Antibody variants against a SnoaL-like domain-containing protein

The target is a SnoaL-like domain-containing protein from Streptosporangiales: MTSLNFSRLHPALDRQLAALAARDLDGLLANYSPDAVVVRFDRTADGEAEIREMFADYMALEPELVELVHYAETDDVIFYRAVMSLAGTAYCTLGTLVLREGRIWRQTAAVETG

The starting antibody Fv, with VH and VL each numbered sequentially, is: VH: QVQLQESGPGLVKPSETLSLTCTVSGFSPTHFDIHWVRQAPGKGLEWLGVIETNGSTLYNTPFTSRLTISVDTSKNQFSLKLSSVTAADTAVYYCARYDFSEFDHWGQGTLVTVSS VL: EIVLTQSPDFQSVTPKEKVTITCRASQSVEIFLHWYQQKPDQSPKLLIKHASVLASGIPSRFSGSGSGTDFTLTINSLEAEDAATYYCQQGYSRLLTFGQGTKLEIK

In silico complex, binder last:
């Protein structure tokens, strides 16, 4: 068993992780519905242009998956806890993806601190 | 394209209420936290408080009883009111957009002088 | 309250020199330490975010390092337009704070 095996994950999560690893902003945005909304405690991105800006900012932190700690899914809901390296430091992150027609329609994301 | 612009009276009398407006464009006023920061002449930056995307506010401890921050989303405007002002409240007042943990865009600032 | 202490308060510097400014936090702020440049009569401008990430449009002569409590802003080969006051800011706590500032003047 490899330490990272994204082929065993929900395809939507696998595509997200692959796009982040490749710094592929266009590929990342292709995974979202045109009317998608991403919610953080301090920022909401509504629609393609705002989501693109949010993930361009995120990619500037050079995110790298260190470990997928917890993972749960249904056909259209994905819930994860992951350790991501952000600017060279590991942070525990949580997120939910809600899918519609195979693409991300609603998403929450948070970085846990402390 | 993101812009923040403070406006308000440049002169306020002691004991009165300082009232400022921050007009924003290039982003939705409900999608980012907006903070207020001030700078007394020749002094450093002082954080005043925040209005969060959900409308909740948090004020720096010295200002808890005097400060009110609000938003009118239909006008793309944030407001700051500081009651019972003294000469110590003379400063340039900034509004700033918060992203994750830092301020990515600042207004030009507006000087408010408290004087009789 | 997290106190940020900058050093030095003031430095007179020669163009082309390497300049180092420090910021010390009273408790760990992890990577949530940011640097701003403020020229006279201007608003602050973000230089470095998350301790070490260069903000958009900022020249590569600026760099940042550190994590936890001790942080450094470095200007390699100082230019005349870098005469300004520099502030650190932490966003780890919801009660945000700034350092007292470091003023750089060109000789």
């Amino acid at each position: 068993m490899t330490s990272l095996n994204f082929s065993r994950l929900h395809p939507a999560l696998d595509r997200q992780l692959a796009a982040l690893a490749a710094r592929d902003l266009d590929g990342l945005l292709a995974n979202y519905s045109p009317d998608a909304v991403v919610v953080r405690f301090d920022r909401t991105a509504d629609g393609e242009a705002e989501i693109r800006e949010m993930f361009a900012d995120y990619m500037a932190l050079e995110p790298e998956l260190v470990e997928l700690v917890h993972y749960a899914e249904t056909d259209d809901v994905i819930f994860y806890r992951a350790v991501m390296s952000l600017a060279g430091t590991a942070y525990c992150t949580l997120g939910t993806l809600v899918l519609r027609e195979g693409r991300i329609w609603r998403q929450t994301a948070a970085v846990e601190t402390g | 394209q993101v812009q923040l612009q403070e406006s308000g009276p440049g002169l306020v009398k002691p004991s009165e209420t300082l009232s400022l407006t921050c007009t924003v464009s290039g982003f939705s006023p409900t999608h980012f936290d907006i903070h207020w920061v001030r700078q007394a002449p020749g002094k450093g930056l002082e954080w005043l408080g925040v209005i969060e995307t959900n409308g909740s506010t948090l004020y720096n401890t010295p200002f808890t009883s005097r400060l009110t921050i609000s938003v009118d989303t239909s006008k793309n405007q944030f407001s700051l009111k500081l009651s019972s002002v003294t000469a110590a409240d003379t400063a340039v007042y900034y509004c700033a957009r918060y992203d994750f943990s830092e301020f990515d865009h600042w207004g030009q600032g507006t000087l408010v002088t408290v004087s009789s | 309250e997290i106190v940020l202490t900058q050093s030095p308060d003031f430095q007179s510097v020669t163009p082309k020199e390497k300049v180092t400014i420090t910021c010390r936090a009273s408790q760990s702020v992890e990577i949530f330490l940011h640097w701003y440049q403020q020229k006279p009569d201007q608003s602050p401008k973000l230089l470095i975010k998350h301790a070490s990430v260069l903000a958009s449009g900022i020249p590569s002569r600026f760099s940042g390092s550190g994590s936890g409590t001790d942080f450094t802003l470095t200007i390699n080969s100082l230019e005349a337009e870098d005469a300004a006051t520099y502030y650190c800011q932490q966003g780890y706590s919801r009660l945000l704070t700034f350092g007292q500032g470091t003023k750089l003047e060109i000789k």

All structures and binding effects described here come from computation, not measurement.

Round 1. The binding prediction for tyrosine in place of VH Asp33, with valine in place of VL Ile31, is a loss against the starting baseline. Asp33 rests against target Asp42, while Ile31 meets target Tyr91 through packing and a backbone hydrogen bond. The variant cannot be placed reliably, and neither swap can be blamed alone.

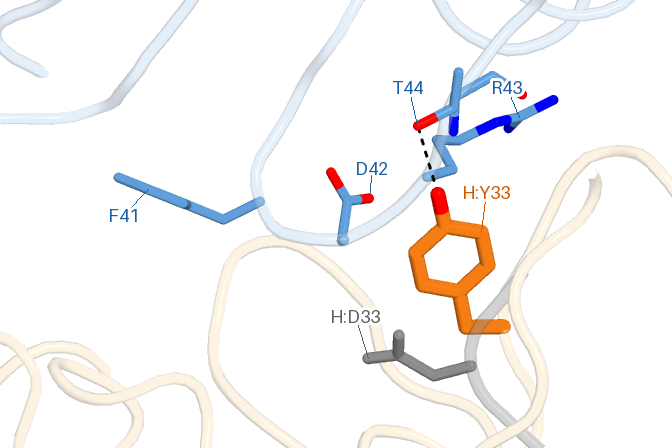
Tyrosine in place of VH Asp33 near target Phe41, Asp42, Arg43 and Thr44, with the old side chain gray, the new orange and target residues blue. Here and below, any dashes link polar atoms that lie close in one sampled model; a bond that most other predictions lack is treated as absent in the text.

Round 2. The binder with alanine in place of VL Glu30 is predicted to underperform the baseline. Glu30 only grazes target Tyr91, Thr113 and Gly114, yet without it no dependable binding arrangement emerges. Such faint contacts do not explain the loss.

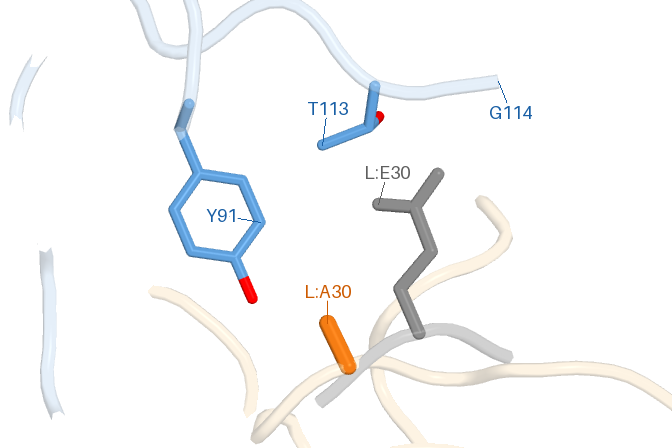
Alanine in place of VL Glu30, with target Tyr91, Thr113 and Gly114.

Round 3. Carrying asparagine in place of VH Phe100, the binder forms a weaker predicted interaction than the baseline. Phe100 lies against target Leu61 and Val111 and makes a backbone hydrogen bond to target Asp42. The variant's placement is uncertain, but a small polar amide probably covers those hydrophobic side chains poorly.

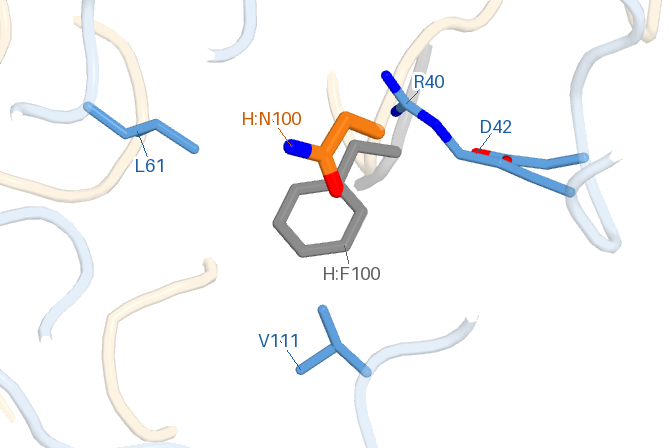
Asparagine in place of VH Phe100, with target Arg40, Asp42, Leu61 and Val111.

Round 4. For isoleucine in place of VH His31 and tryptophan in place of VH Asp33, the computed result is a loss. His31 packs against target Thr44, pairs with its backbone and hydrogen-bonds to target Glu50. Isoleucine has no polar side chain to offer, and tryptophan may crowd target Asp42, though no trustworthy complex supports either explanation.

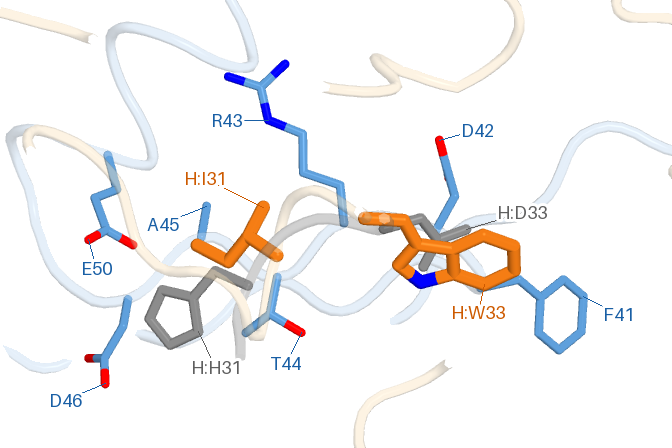
Isoleucine in place of VH His31 and tryptophan in place of VH Asp33, overlaid on the baseline pose, with target Phe41 through Asp46 and Glu50.

Round 5. With lysine in place of VL Tyr92, the binder is expected to outperform the baseline. Both side chains merely brush target Thr113 and Gly114, so the contacts leave the gain unexplained. Lys92 joins the baseline.

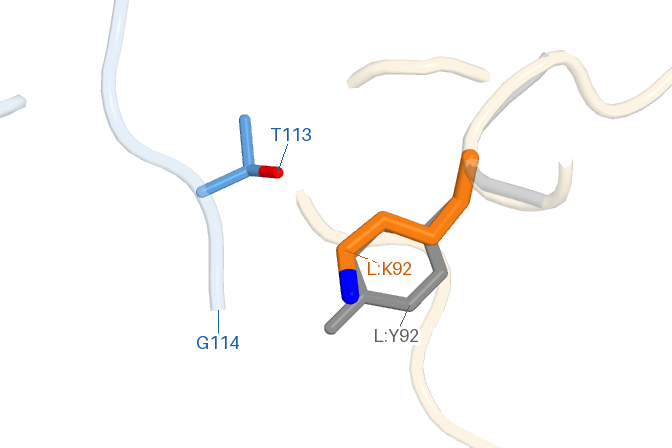
Lysine in place of VL Tyr92, with target Thr113 and Gly114.

Round 6. Carrying isoleucine in place of VL Val53 and glutamine in place of VL Arg94, the binder forms a stronger modelled interaction than the baseline. Val53 here only skims target Ala60, Leu61 and Ala87, whereas isoleucine, one carbon larger, settles against Leu61. Neither residue at VL 94 keeps a steady target contact. Better hydrophobic packing is plausible, but the swaps are not tested separately, and both carry forward.

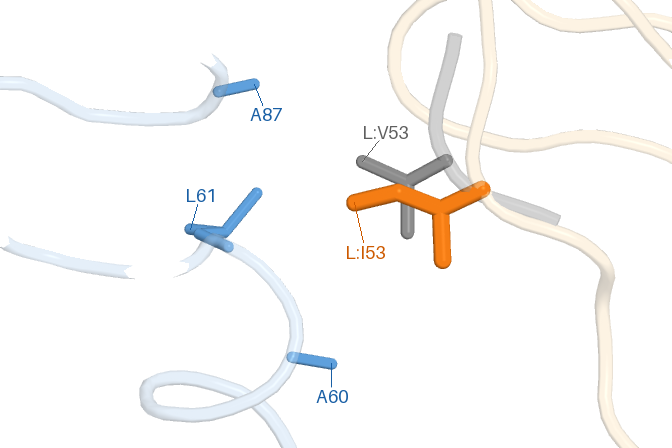
Isoleucine in place of VL Val53, with target Ala60, Leu61 and Ala87.

Round 7. The prediction for phenylalanine in place of VH Thr53, with serine in place of VL Lys92, is a large loss. Thr53 hydrogen-bonds to the backbone of target Phe41, and Lys92 scarcely reaches target Thr113. The variant finds no convincing fit. Losing the threonine hydroxyl may matter, though serine could contribute too.

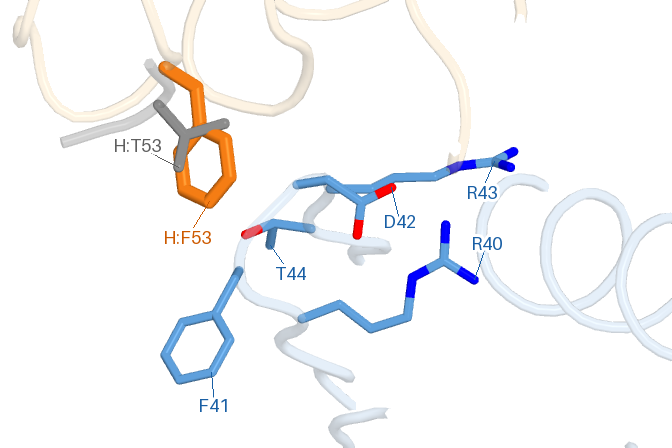
Phenylalanine in place of VH Thr53, with target Arg40 through Thr44.

Round 8. The binder with lysine in place of VH His31 and tryptophan in place of VL Phe32 is predicted to fall far short of the baseline. Lys31 keeps the contacts with target Thr44 and trades a hydrogen bond to target Glu50 for salt bridges to target Asp46 and Glu50. Trp32, like phenylalanine, leans on target Tyr91. VH Asp33 adds a backbone hydrogen bond with target Asp42, and VH Phe100 adds packing against target Arg40. These contacts do not account for the loss: more interactions need not mean a better design.

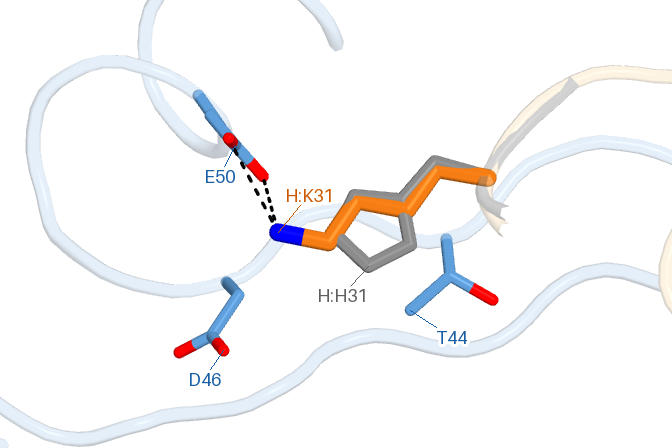
Lysine in place of VH His31, with target Thr44, Asp46 and Glu50.

Round 9. Carrying valine in place of VH Tyr98 and histidine in place of VL Phe32, the binder forms a much weaker computed interaction than the baseline. The original rings pack against target Asp42 and Tyr91, respectively. Valine's shorter reach or histidine's polarity could undermine that packing, but the new contacts cannot be assigned with confidence.

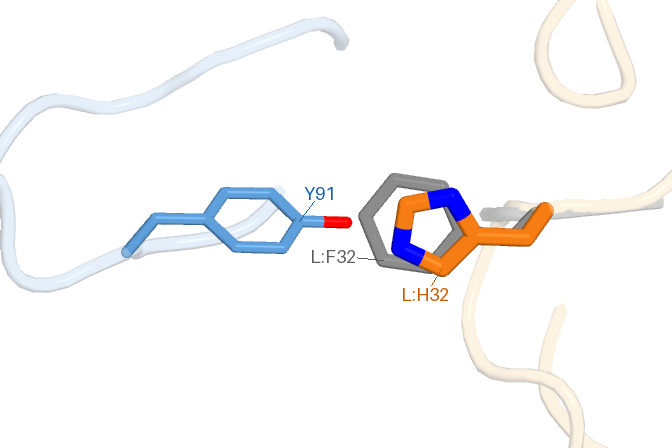
Histidine in place of VL Phe32, with target Tyr91.

Round 10. For glycine in place of VL Glu30, the expected effect on binding is a large loss. In this baseline, Glu30 both hydrogen-bonds to and packs against target Tyr91, which glycine hardly reaches. VL Ile31 gains a backbone hydrogen bond to that tyrosine and VL Lys92 gains packing on target Thr113, apparently without compensating. Together with the alanine swap, this suggests that the glutamate side chain matters.

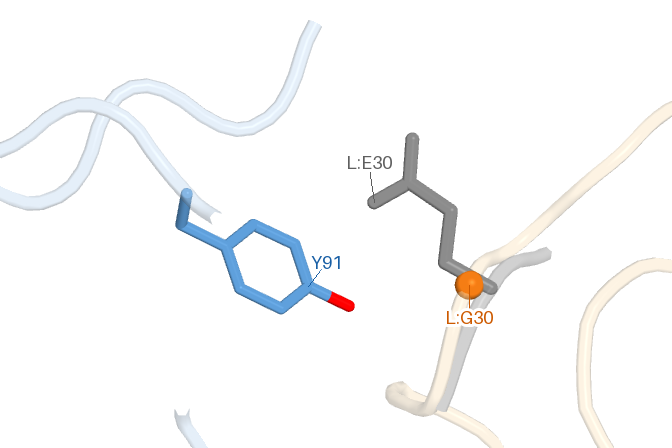
Glycine in place of VL Glu30, with target Tyr91.

Round 11. With arginine in place of VH Asp33 and phenylalanine in place of VH Tyr98, the binder trails far behind the baseline in predicted binding. Both original residues sit against target Asp42. Arginine might seem a natural partner for that acid, yet no reliable complex results. Its bulk, the missing tyrosine hydroxyl or both may be responsible.

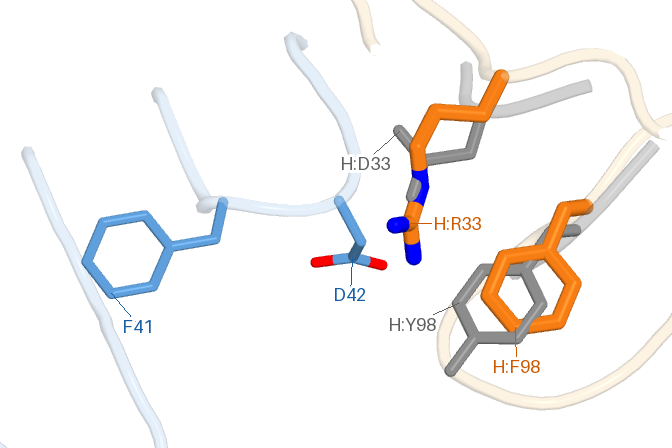
Arginine in place of VH Asp33 and phenylalanine in place of VH Tyr98, with target Phe41 and Asp42.

Round 12. Carrying tryptophan in place of VH Thr53 and tyrosine in place of VL Ile31, the binder forms a far weaker predicted interaction than the baseline. Thr53 hydrogen-bonds to the backbone of target Phe41, and Ile31 nestles against target Ala87 and Tyr91. The variant's orientation is unresolved, but large rings may overfill either site.

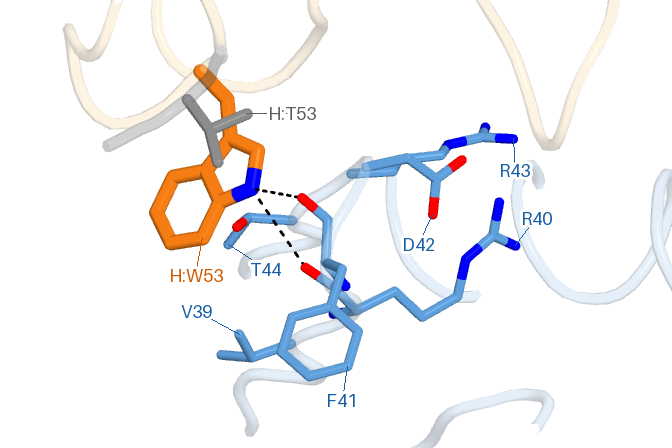
Tryptophan in place of VH Thr53, with target Val39 through Thr44.

Round 13. The binding prediction for lysine in place of VH Glu102, with methionine in place of VL Phe32, is a gain. Glu102 has no lasting target contact, whereas Lys102 forms a salt bridge with target Asp57. Flexible Met32 preserves the packing against target Tyr91. VL Lys49 also gains a bridge to target Asp57, VL Ile31 a backbone hydrogen bond to target Tyr91, and VL Ile53 contact with target Ala60. Better charge matching may help, though neither swap is isolated. Both enter the baseline.

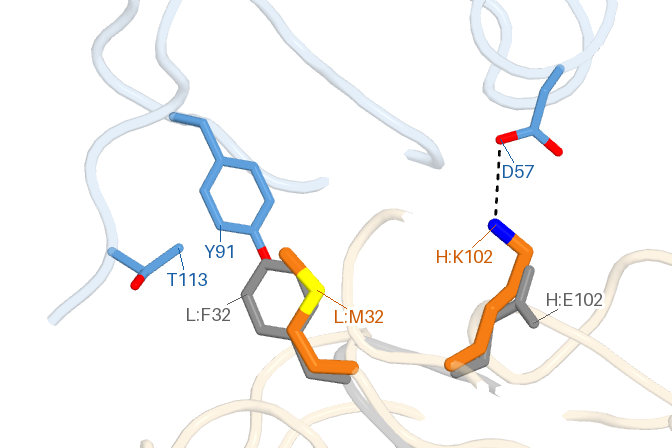
Methionine in place of VL Phe32 and lysine in place of VH Glu102, with target Asp57, Tyr91 and Thr113.

Round 14. The binder with glutamate in place of VH Phe100 is computed to underperform the baseline by a wide margin. The ring that covers target Leu61 and Val111 is gone, and no credible fit remains. As with asparagine, polarity seems unsuited to this patch, and nearby target Asp42 may also repel the new charge.

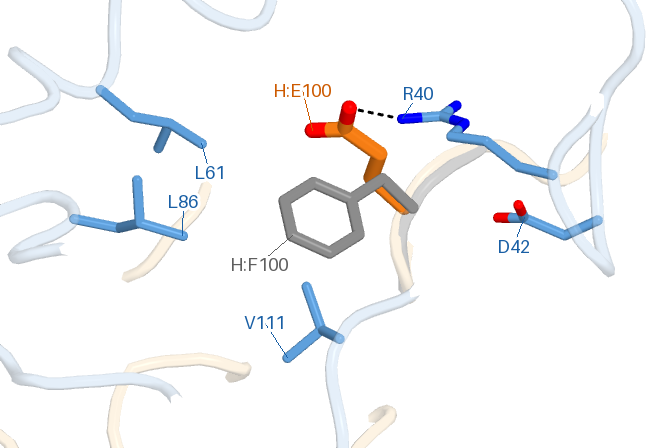
Glutamate in place of VH Phe100, with target Arg40, Asp42, Leu61, Leu86 and Val111.

Round 15. Carrying asparagine in place of VH Arg97, the binder forms a much weaker modelled interaction than the baseline. Arg97 makes a salt bridge with target Glu53 in the starting design but only glancing contact here, and the variant has no well-defined placement. So slight a contact explains little; arginine may instead support its loop or the local charge balance.

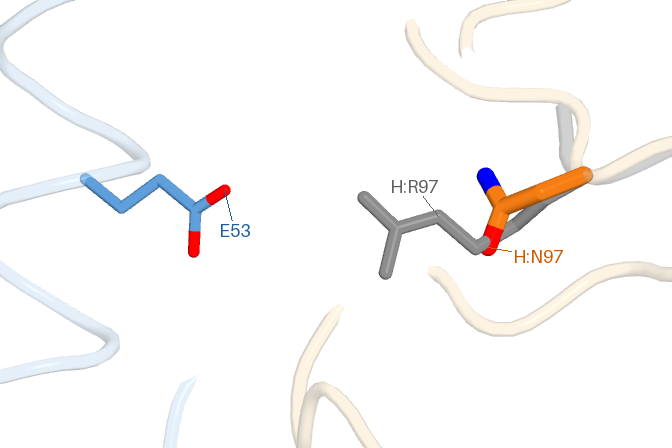
Asparagine in place of VH Arg97, overlaid on the baseline pose, with target Glu53.

The best design is that of round 13, carrying VH Lys102 and VL Met32, Ile53, Lys92 and Gln94. It is predicted to bind far better than the start, with moderate confidence in the modelled interface.

Its sequence is: VH: QVQLQESGPGLVKPSETLSLTCTVSGFSPTHFDIHWVRQAPGKGLEWLGVIETNGSTLYNTPFTSRLTISVDTSKNQFSLKLSSVTAADTAVYYCARYDFSKFDHWGQGTLVTVSS VL: EIVLTQSPDFQSVTPKEKVTITCRASQSVEIMLHWYQQKPDQSPKLLIKHASILASGIPSRFSGSGSGTDFTLTINSLEAEDAATYYCQQGKSQLLTFGQGTKLEIK

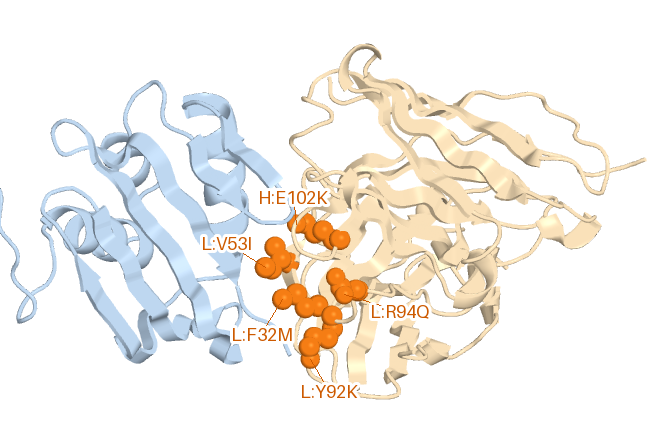
The final complex, with the target pale blue, the binder pale orange and side chains that differ from the start as orange spheres.

The predictions favor a binder that covers the target's hydrophobic surface and matches the charges beside it. Around target Leu61, they prefer nonpolar side chains, phenylalanine at VH 100 and isoleucine at VL 53, alongside VL His50. Target Tyr91 is held by the hydrogen-bonding VL Glu30 and the hydrophobic VL Ile31 and Met32. Positive VH Lys102 and VL Lys49 meet target Asp57, while negative VH Asp99, never varied, pairs with target Arg40 and Arg43. Lysine is also preferred over tyrosine at VL 92, beside target Thr113.

Along target Phe41 to Thr44, the predictions favor keeping the rings of VH His31, Phe32 and Tyr98 and the small polar VH Asp33 and Thr53, though Phe32 is untested and the others change only in paired swaps. They disfavor polar residues at VH 100, trimming VL Glu30 and losing VH Arg97, and, less certainly, bulky side chains at VH 33 and 53.